# Tuning a nanobody against a Chitinophaga DUF7674 protein

The target is a DUF7674 domain-containing protein from Chitinophaga.

Target sequence: MINQYEVPALIEDTVPVLRKALHQFPAVFHIYETVTCLSNYTLQQLRERHYSRAMPCLQLAGRLYERGNAVVKSAIEAHFLPALSAIPVADAVNRIKLYSLIPASLYNQFIQQQLSGHTQINPQ

Starting nanobody, numbered sequentially rather than by an antibody scheme: QLQLVESGGGLVQAGGSMRLSCAASRNIDLDIIGWHRQAPGKQRELVAKIVDGRTDYADSVKGRFTISRDNTKNTVYLQMNSLKVEDTAVYYCAAFDLERPAHYWGQGTQVTVSS

The two are predicted to dock like this:
């Protein structure tokens, strides 16, 4: 199980470009700000269609959600998923690509946020 | 409107294999297709998804389950190998329509793994 004190190092190992940003504050004590650094970078790469750079970030967020303790899971739910779900995806090509990169562990929460305010169609 | 019909479930011994099929009533090339399962007393969980040729799996089934799609038949498959008693569940095929956000579900097929 991954604890919140391990998260800054995991982000730095996966996304070395964020090392400088994470060293601007005591990241091991600020899990929400640490996860926000990851989510902002991920959103920027997705908006710029840098899918090869976004994929490791999404996979890391998925692993943090699946294997993290309650604090880490809460940070992903509060600061990663909402930012990711707010991406305006107007064209079908980028929408398909984005959804192809969503890890299985995050999928249900992500889809529920996409359906917020919409009527779900069940086969019943 | 999208209808999904699962087939292929049943009883299998632990260590065995089973293949589930999901037939769709329309082209699903642009949909997110997933297999979910719900064991008794547990929440429904996604075990595999496929979109644009890319697949991903829950940790509990990685290396044992394979999702695939036949784009010419509007059909999605779940190959389940090395089955464990813990895999016993109702398995649902699901599609998420990206053009008009909506989630469609099949009726489910029971998979029972006996020791």
């Amino acid at each position: 199980m991954i604890n919140q004190y391990e998260v800054p190092a995991l982000i730095e190992d996966t996304v070395p470009v964020l090392r400088k940003a994470l060293h601007q504050f005591p990241a091991v004590f600020h899990i929400y700000e640490t996860v926000t650094c990851l989510s902002n970078y991920t959103l920027q790469q997705l908006r710029e269609r840098h899918y090869s750079r976004a994929m490791p970030c999404l996979q890391l967020a998925g692993r943090l959600y699946e294997r993290g303790n309650a604090v880490v899971k809460s940070a992903i739910e509060a600061h990663f998923l909402p930012a990711l779900s707010a991406i305006p995806v107007a064209d079908a090509v980028n929408r398909i690509k984005l959804y192809s990169l969503i890890p299985a562990s995050l999928y249900n929460q992500f889809i529920q946020q996409q359906l917020s305010g919409h009527t779900q169609i069940n086969p019943q | 409107q999208l209808q999904l019909v699962e087939s292929g479930g049943g009883l299998v011994q632990a260590g065995g294999s089973m293949r589930l099929s999901c037939a769709a009533s329309r082209n699903i090339d642009l949909d997110i297709i997933g297999w979910h399962r719900q064991a008794p007393g547990k929440q429904r969980e996604l075990v595999a998804k496929i979109v644009d040729g890319r697949t991903d799996y829950a940790d509990s089934v990685k290396g044992r389950f394979t999702i695939s799609r036949d784009n010419t038949k509007n059909t999605v498959y779940l190959q389940m190998n090395s089955l464990k008693v813990e895999d016993t569940a109702v398995y649902y095929c699901a599609a998420f329509d990206l053009e008009r956000p909506a989630h469609y579900w099949g009726q489910g097929t029971q998979v029972t793994v006996s020791s």

All structures and outcomes here are computed from models of the binding interface, not measured.

## Round 1: D56I

Is D56I predicted to improve on the starting design?

Prediction: No, it is a step backward.

Asp56, in the binder's CDR2 loop, rests against target Ala104 and hydrogen-bonds to its backbone. An isoleucine side chain cannot make that bond, which may be why the variant finds no reliable pose.

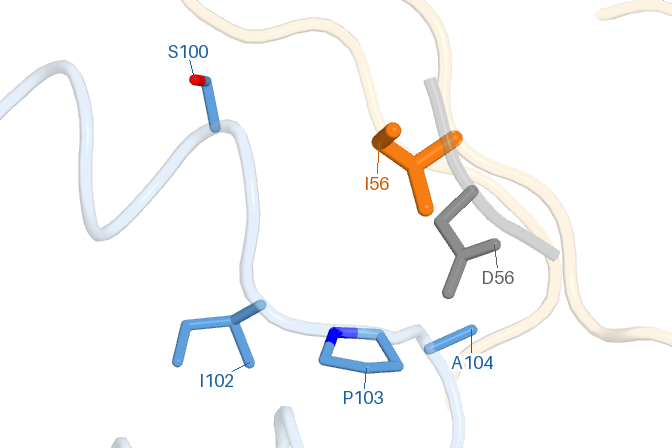
D56I, with the old side chain in gray, the new one in orange, and target Ser100, Ile102, Pro103 and Ala104 in blue. Dashes in these pictures mark polar contacts in a single prediction; the text goes by what most predictions agree on, which may be fewer bonds.

## Round 2: A102L

Does A102L improve, impair or maintain binding?

Prediction: It likely impairs it.

Ala102 in CDR3 only grazes target Leu115. With leucine there, the binder cannot be placed with confidence, perhaps because the larger side chain lacks room.

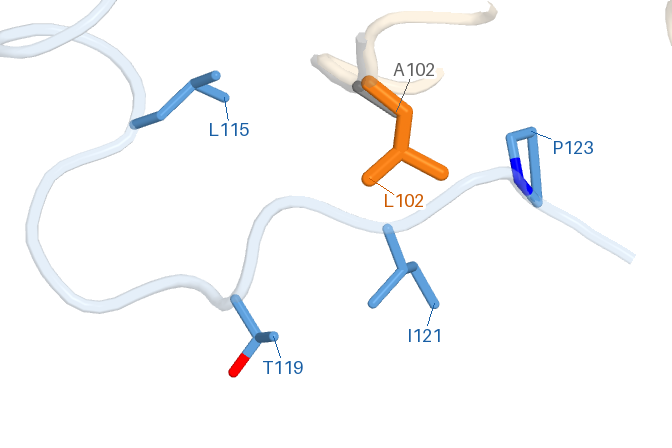
A102L with target Leu115, Thr119, Ile121 and Pro123.

## Round 3: P101V

Would you keep P101V or drop it?

Prediction: Either way, modelled binding hardly shifts.

Pro101 in CDR3 brushes target Leu115 and His118. Valine sits more firmly against His118 for no clear benefit, so the starting design remains the current lead.

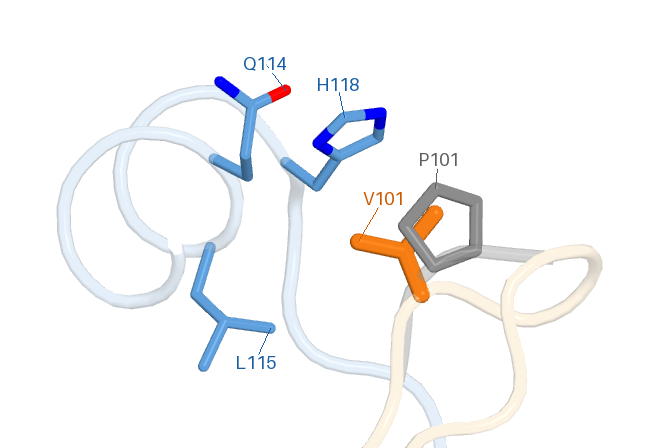
P101V with target Gln114, Leu115 and His118.

## Round 4: L98V

Would swapping the current lead for the L98V variant give a better design?

Prediction: Yes, an improvement, and it becomes the current lead.

Both side chains at this CDR3 position pack against target Arg95, Ile96 and Tyr99. Val98 adds a backbone hydrogen bond to Arg95, while binder Glu99 loses its salt bridge to that residue. The shorter side chain may let the loop's backbone settle closer.

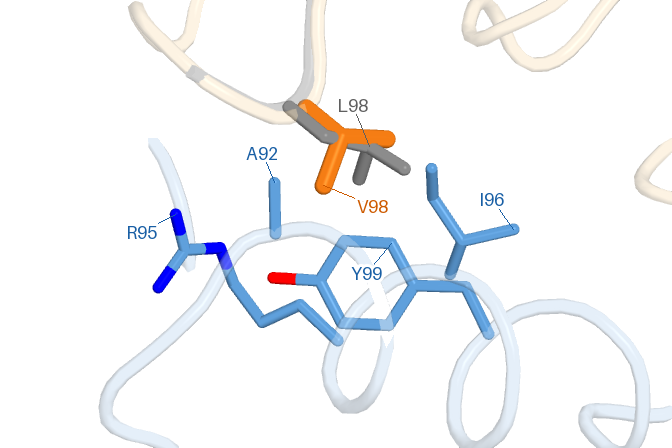
L98V with target Ala92, Arg95, Ile96 and Tyr99.

## Round 5: D56Y

What would you expect D56Y to do to binding strength?

Prediction: Probably weaken it.

Tyrosine trades aspartate's hold on target Ala104 for a hydrogen bond to the backbone of target Ser100. Binder Val51 gains contact with target Tyr99, but binder Leu30 leaves target Ile96, and binder Arg54 leaves target Ser100 and Leu101. The bulky ring seems to shift the wider interface.

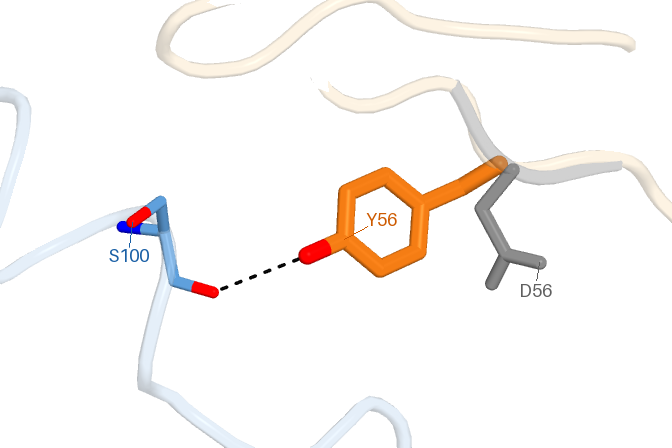
D56Y with target Ser100, the old binder laid onto the new pose.

## Round 6: K49S

Is binding preserved, improved or reduced after K49S?

Prediction: It is expected to be sharply reduced.

Lys49 in CDR2 hydrogen-bonds to the backbone of target Tyr99 and Ile102 and lies against target Tyr107. Serine is probably too short for either job, and no dependable model of the complex emerges.

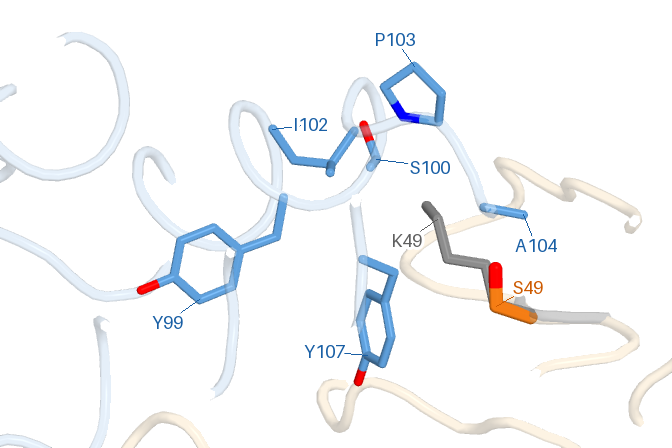
K49S laid onto the earlier design's pose, with target Tyr99, Ser100, Ile102 and Tyr107.

## Round 7: P101D

Is P101D predicted to improve on the current lead?

Prediction: No, it is a step backward.

Like proline, aspartate only skims the target, near Leu115 and His118. Elsewhere, binder Asp52 loses its packing against target Ile96, and binder Arg54 approaches the likewise positive target Lys97. These indirect changes may account for the cost.

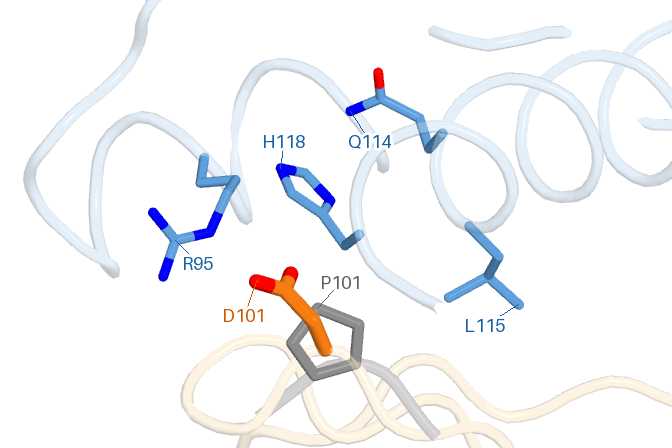
P101D with target Arg95, Gln114, Leu115 and His118.

## Round 8: P101V

With binder Val98 now in place, does P101V improve, impair or maintain binding?

Prediction: It likely maintains it.

Valine turns glancing contacts with target Gln114, Leu115 and His118 into real packing. Extra contact on this patch again seems to count for little, and proline stays.

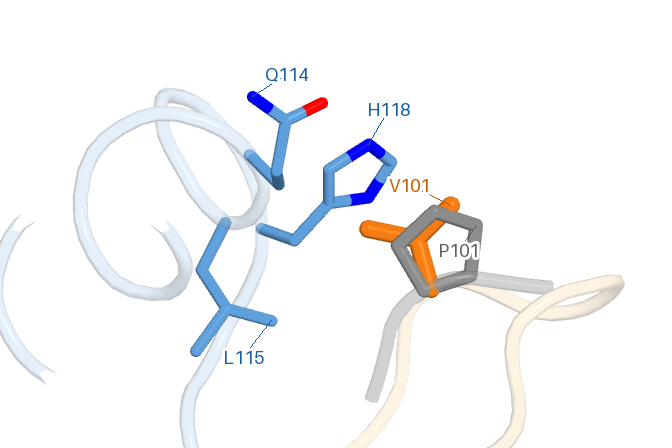
P101V with target Gln114, Leu115 and His118.

## Round 9: D31A

Would you keep D31A or drop it?

Prediction: Keep it; computed binding improves.

Asp31 in CDR1 has no steady partner, whereas alanine lightly touches target Ile96. Binder Val51 also takes over from binder Leu30 in packing against Ile96. Removing an unpaired charge near a hydrophobic side chain plausibly helps, and D31A joins L98V in the current lead.

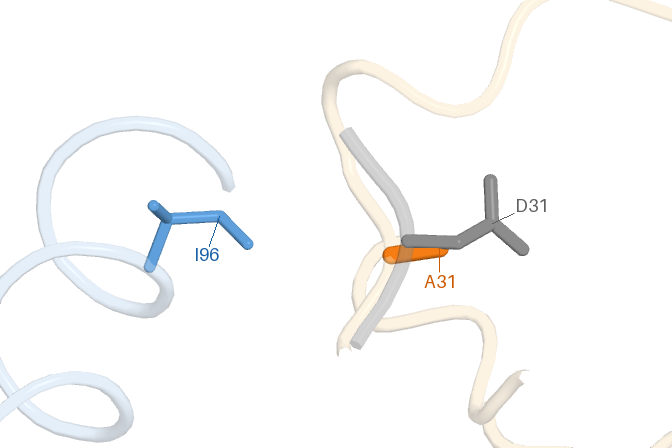
D31A with target Ile96.

## Round 10: R54L

Would swapping the current lead for the R54L variant help?

Prediction: No, it is a setback.

Arg54 in CDR2 lies against target Ser100 and Leu101, while leucine keeps only Ser100. Reach may matter more than hydrophobicity here.

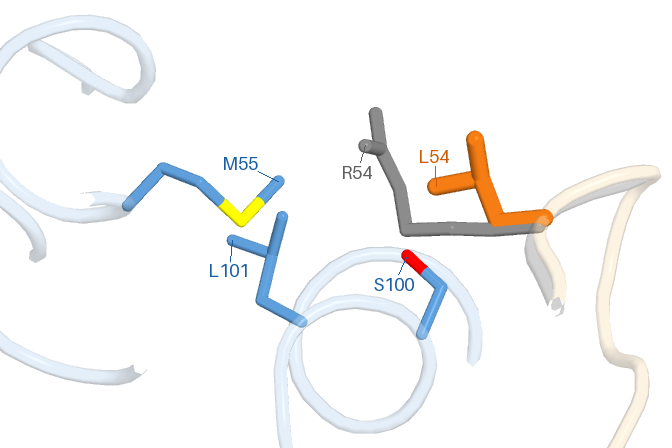
R54L with target Met55, Ser100 and Leu101.

## Round 11: V98S

What, if anything, should V98S do to binding strength?

Prediction: Probably weaken it a great deal.

Serine keeps the backbone hydrogen bond to target Arg95 and contacts target Ala92 and Ile96, but gives up valine's packing against Arg95 and Tyr99. In this version of the binder, that packing appears hard to spare.

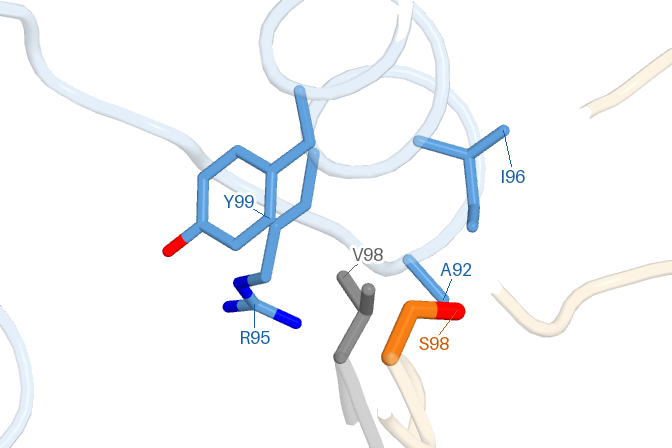
V98S with target Ala92, Arg95, Ile96 and Tyr99.

## Round 12: V51G

Is binding preserved, improved or reduced after V51G?

Prediction: It is expected to improve greatly, and the substitution joins the current lead.

Val51 in CDR2 packs against target Ile96 and Ser100, whereas glycine scarcely reaches Ser100. However, binder Ile32 now contacts both residues, and binder Lys49 gains target Ala104. Removing the side chain may let these neighbours seat more closely, and glycine's flexibility could help too.

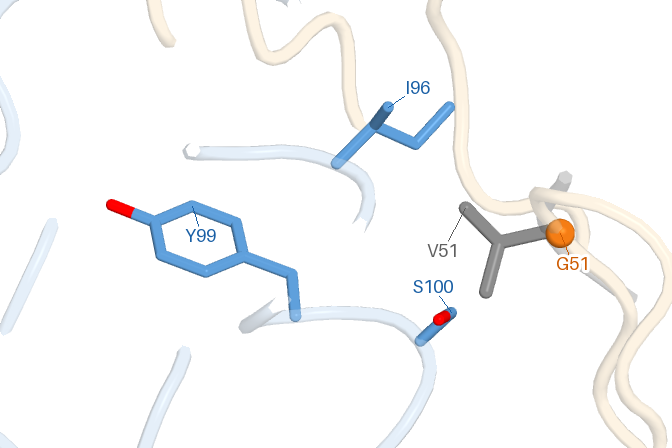
V51G with target Ile96, Tyr99 and Ser100.

## Round 13: K49F

Is K49F predicted to improve on the current lead?

Prediction: No, it is a large step backward.

Binder Lys49 here donates hydrogen bonds to the backbone of target Tyr99, Ser100 and Ile102. Phenylalanine's ring has no donor, and the variant's placement is uncertain. Together with K49S, this suggests that the site needs both length and a polar tip.

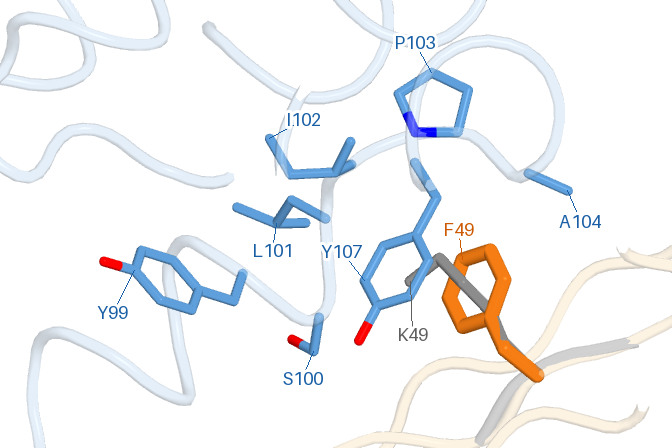
K49F laid onto the earlier design's pose, with target Tyr99, Ser100, Ile102, Ala104 and Tyr107.

## Round 14: D29S

Does D29S improve, impair or maintain binding?

Prediction: It likely maintains it.

At this CDR1 position, aspartate and serine both make only marginal contact with target Ile96. There seems little to gain or lose, and Asp29 stays.

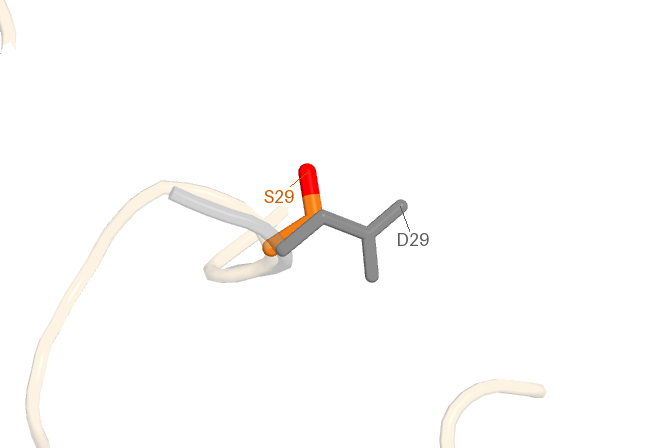
D29S, with no target residue close enough to be drawn.

## Round 15: A31P

Would you keep A31P or drop it?

Prediction: Drop it; modelled binding suffers badly.

Proline loses alanine's light touch on target Ile96. Binder Gly51 gains a backbone hydrogen bond to target Ser100, but binder Leu30, Ile32 and Val98 stop packing against target Ala92, Ile96 and Arg95, respectively. Proline's constrained backbone may distort CDR1 and unsettle its neighbours.

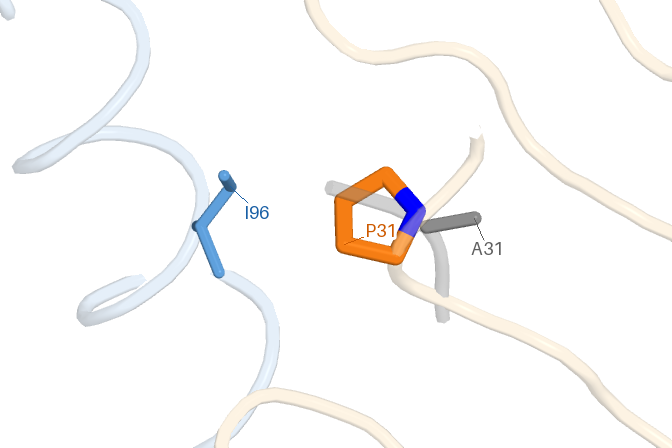
A31P with target Ile96.

## Round 16: V98S

With binder Gly51 now in place, would switching to the V98S variant help?

Prediction: No, it is a lateral change, and valine stays.

Serine loses target Ile96 and Tyr99 but keeps Ala92, along with both the packing and the backbone bond at Arg95. Binder Phe96 and Pro101 also close in on Arg95, while binder Leu30 leaves Ala92. The extra support around Arg95 may explain why a substitution so costly in round 11 is tolerated here.

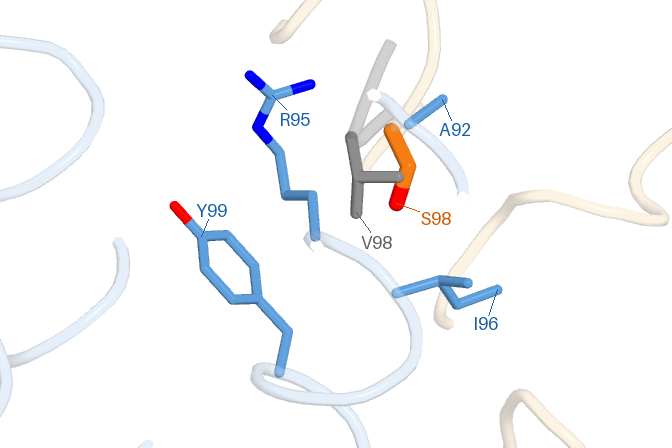
V98S with target Ala92, Arg95, Ile96 and Tyr99.

## The final design

The best design carries L98V, D31A and V51G. It ranks far above the start, and its interface is predicted with confidence.

Final sequence: QLQLVESGGGLVQAGGSMRLSCAASRNIDLAIIGWHRQAPGKQRELVAKIGDGRTDYADSVKGRFTISRDNTKNTVYLQMNSLKVEDTAVYYCAAFDVERPAHYWGQGTQVTVSS

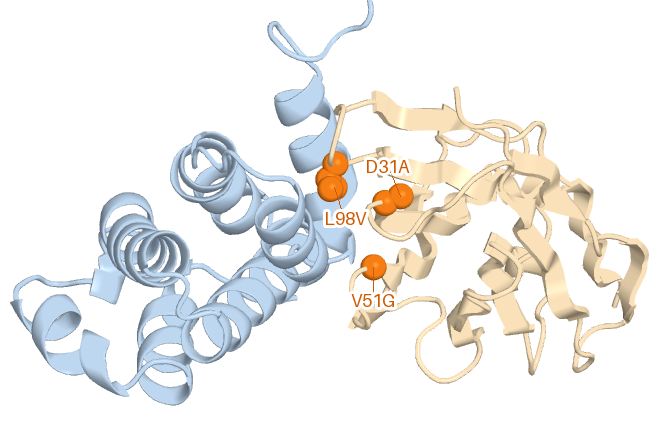
The final complex, with the target in pale blue, the binder in pale orange, and the side chains that differ from the start as orange spheres.

## What this target wants from a binder

The predictions favor polar side chains that reach the target's backbone between Tyr99 and Ala104. Binder Lys49 and Asp56 fill that role, and every replacement tried fares worse, especially for lysine. Nearby, the long binder Arg54 is preferred to leucine against target Ser100 and Leu101.

They also favor close hydrophobic packing. Binder Ile32 covers target Ile96, Tyr99, Ser100 and Tyr107, and binder Phe96 meets target Tyr99, Ile111 and Leu115, though neither position is varied here. Around them, compact binder residues do well: glycine at 51, alanine at 31, and valine at 98 with its backbone bond to target Arg95.

On the binder, the models argue against proline at 31, aspartate at 101 and leucine at 102, and see little gain from serine at 29 or valine at 101. Serine at 98 is a risk whose predicted cost depends on the rest of the design.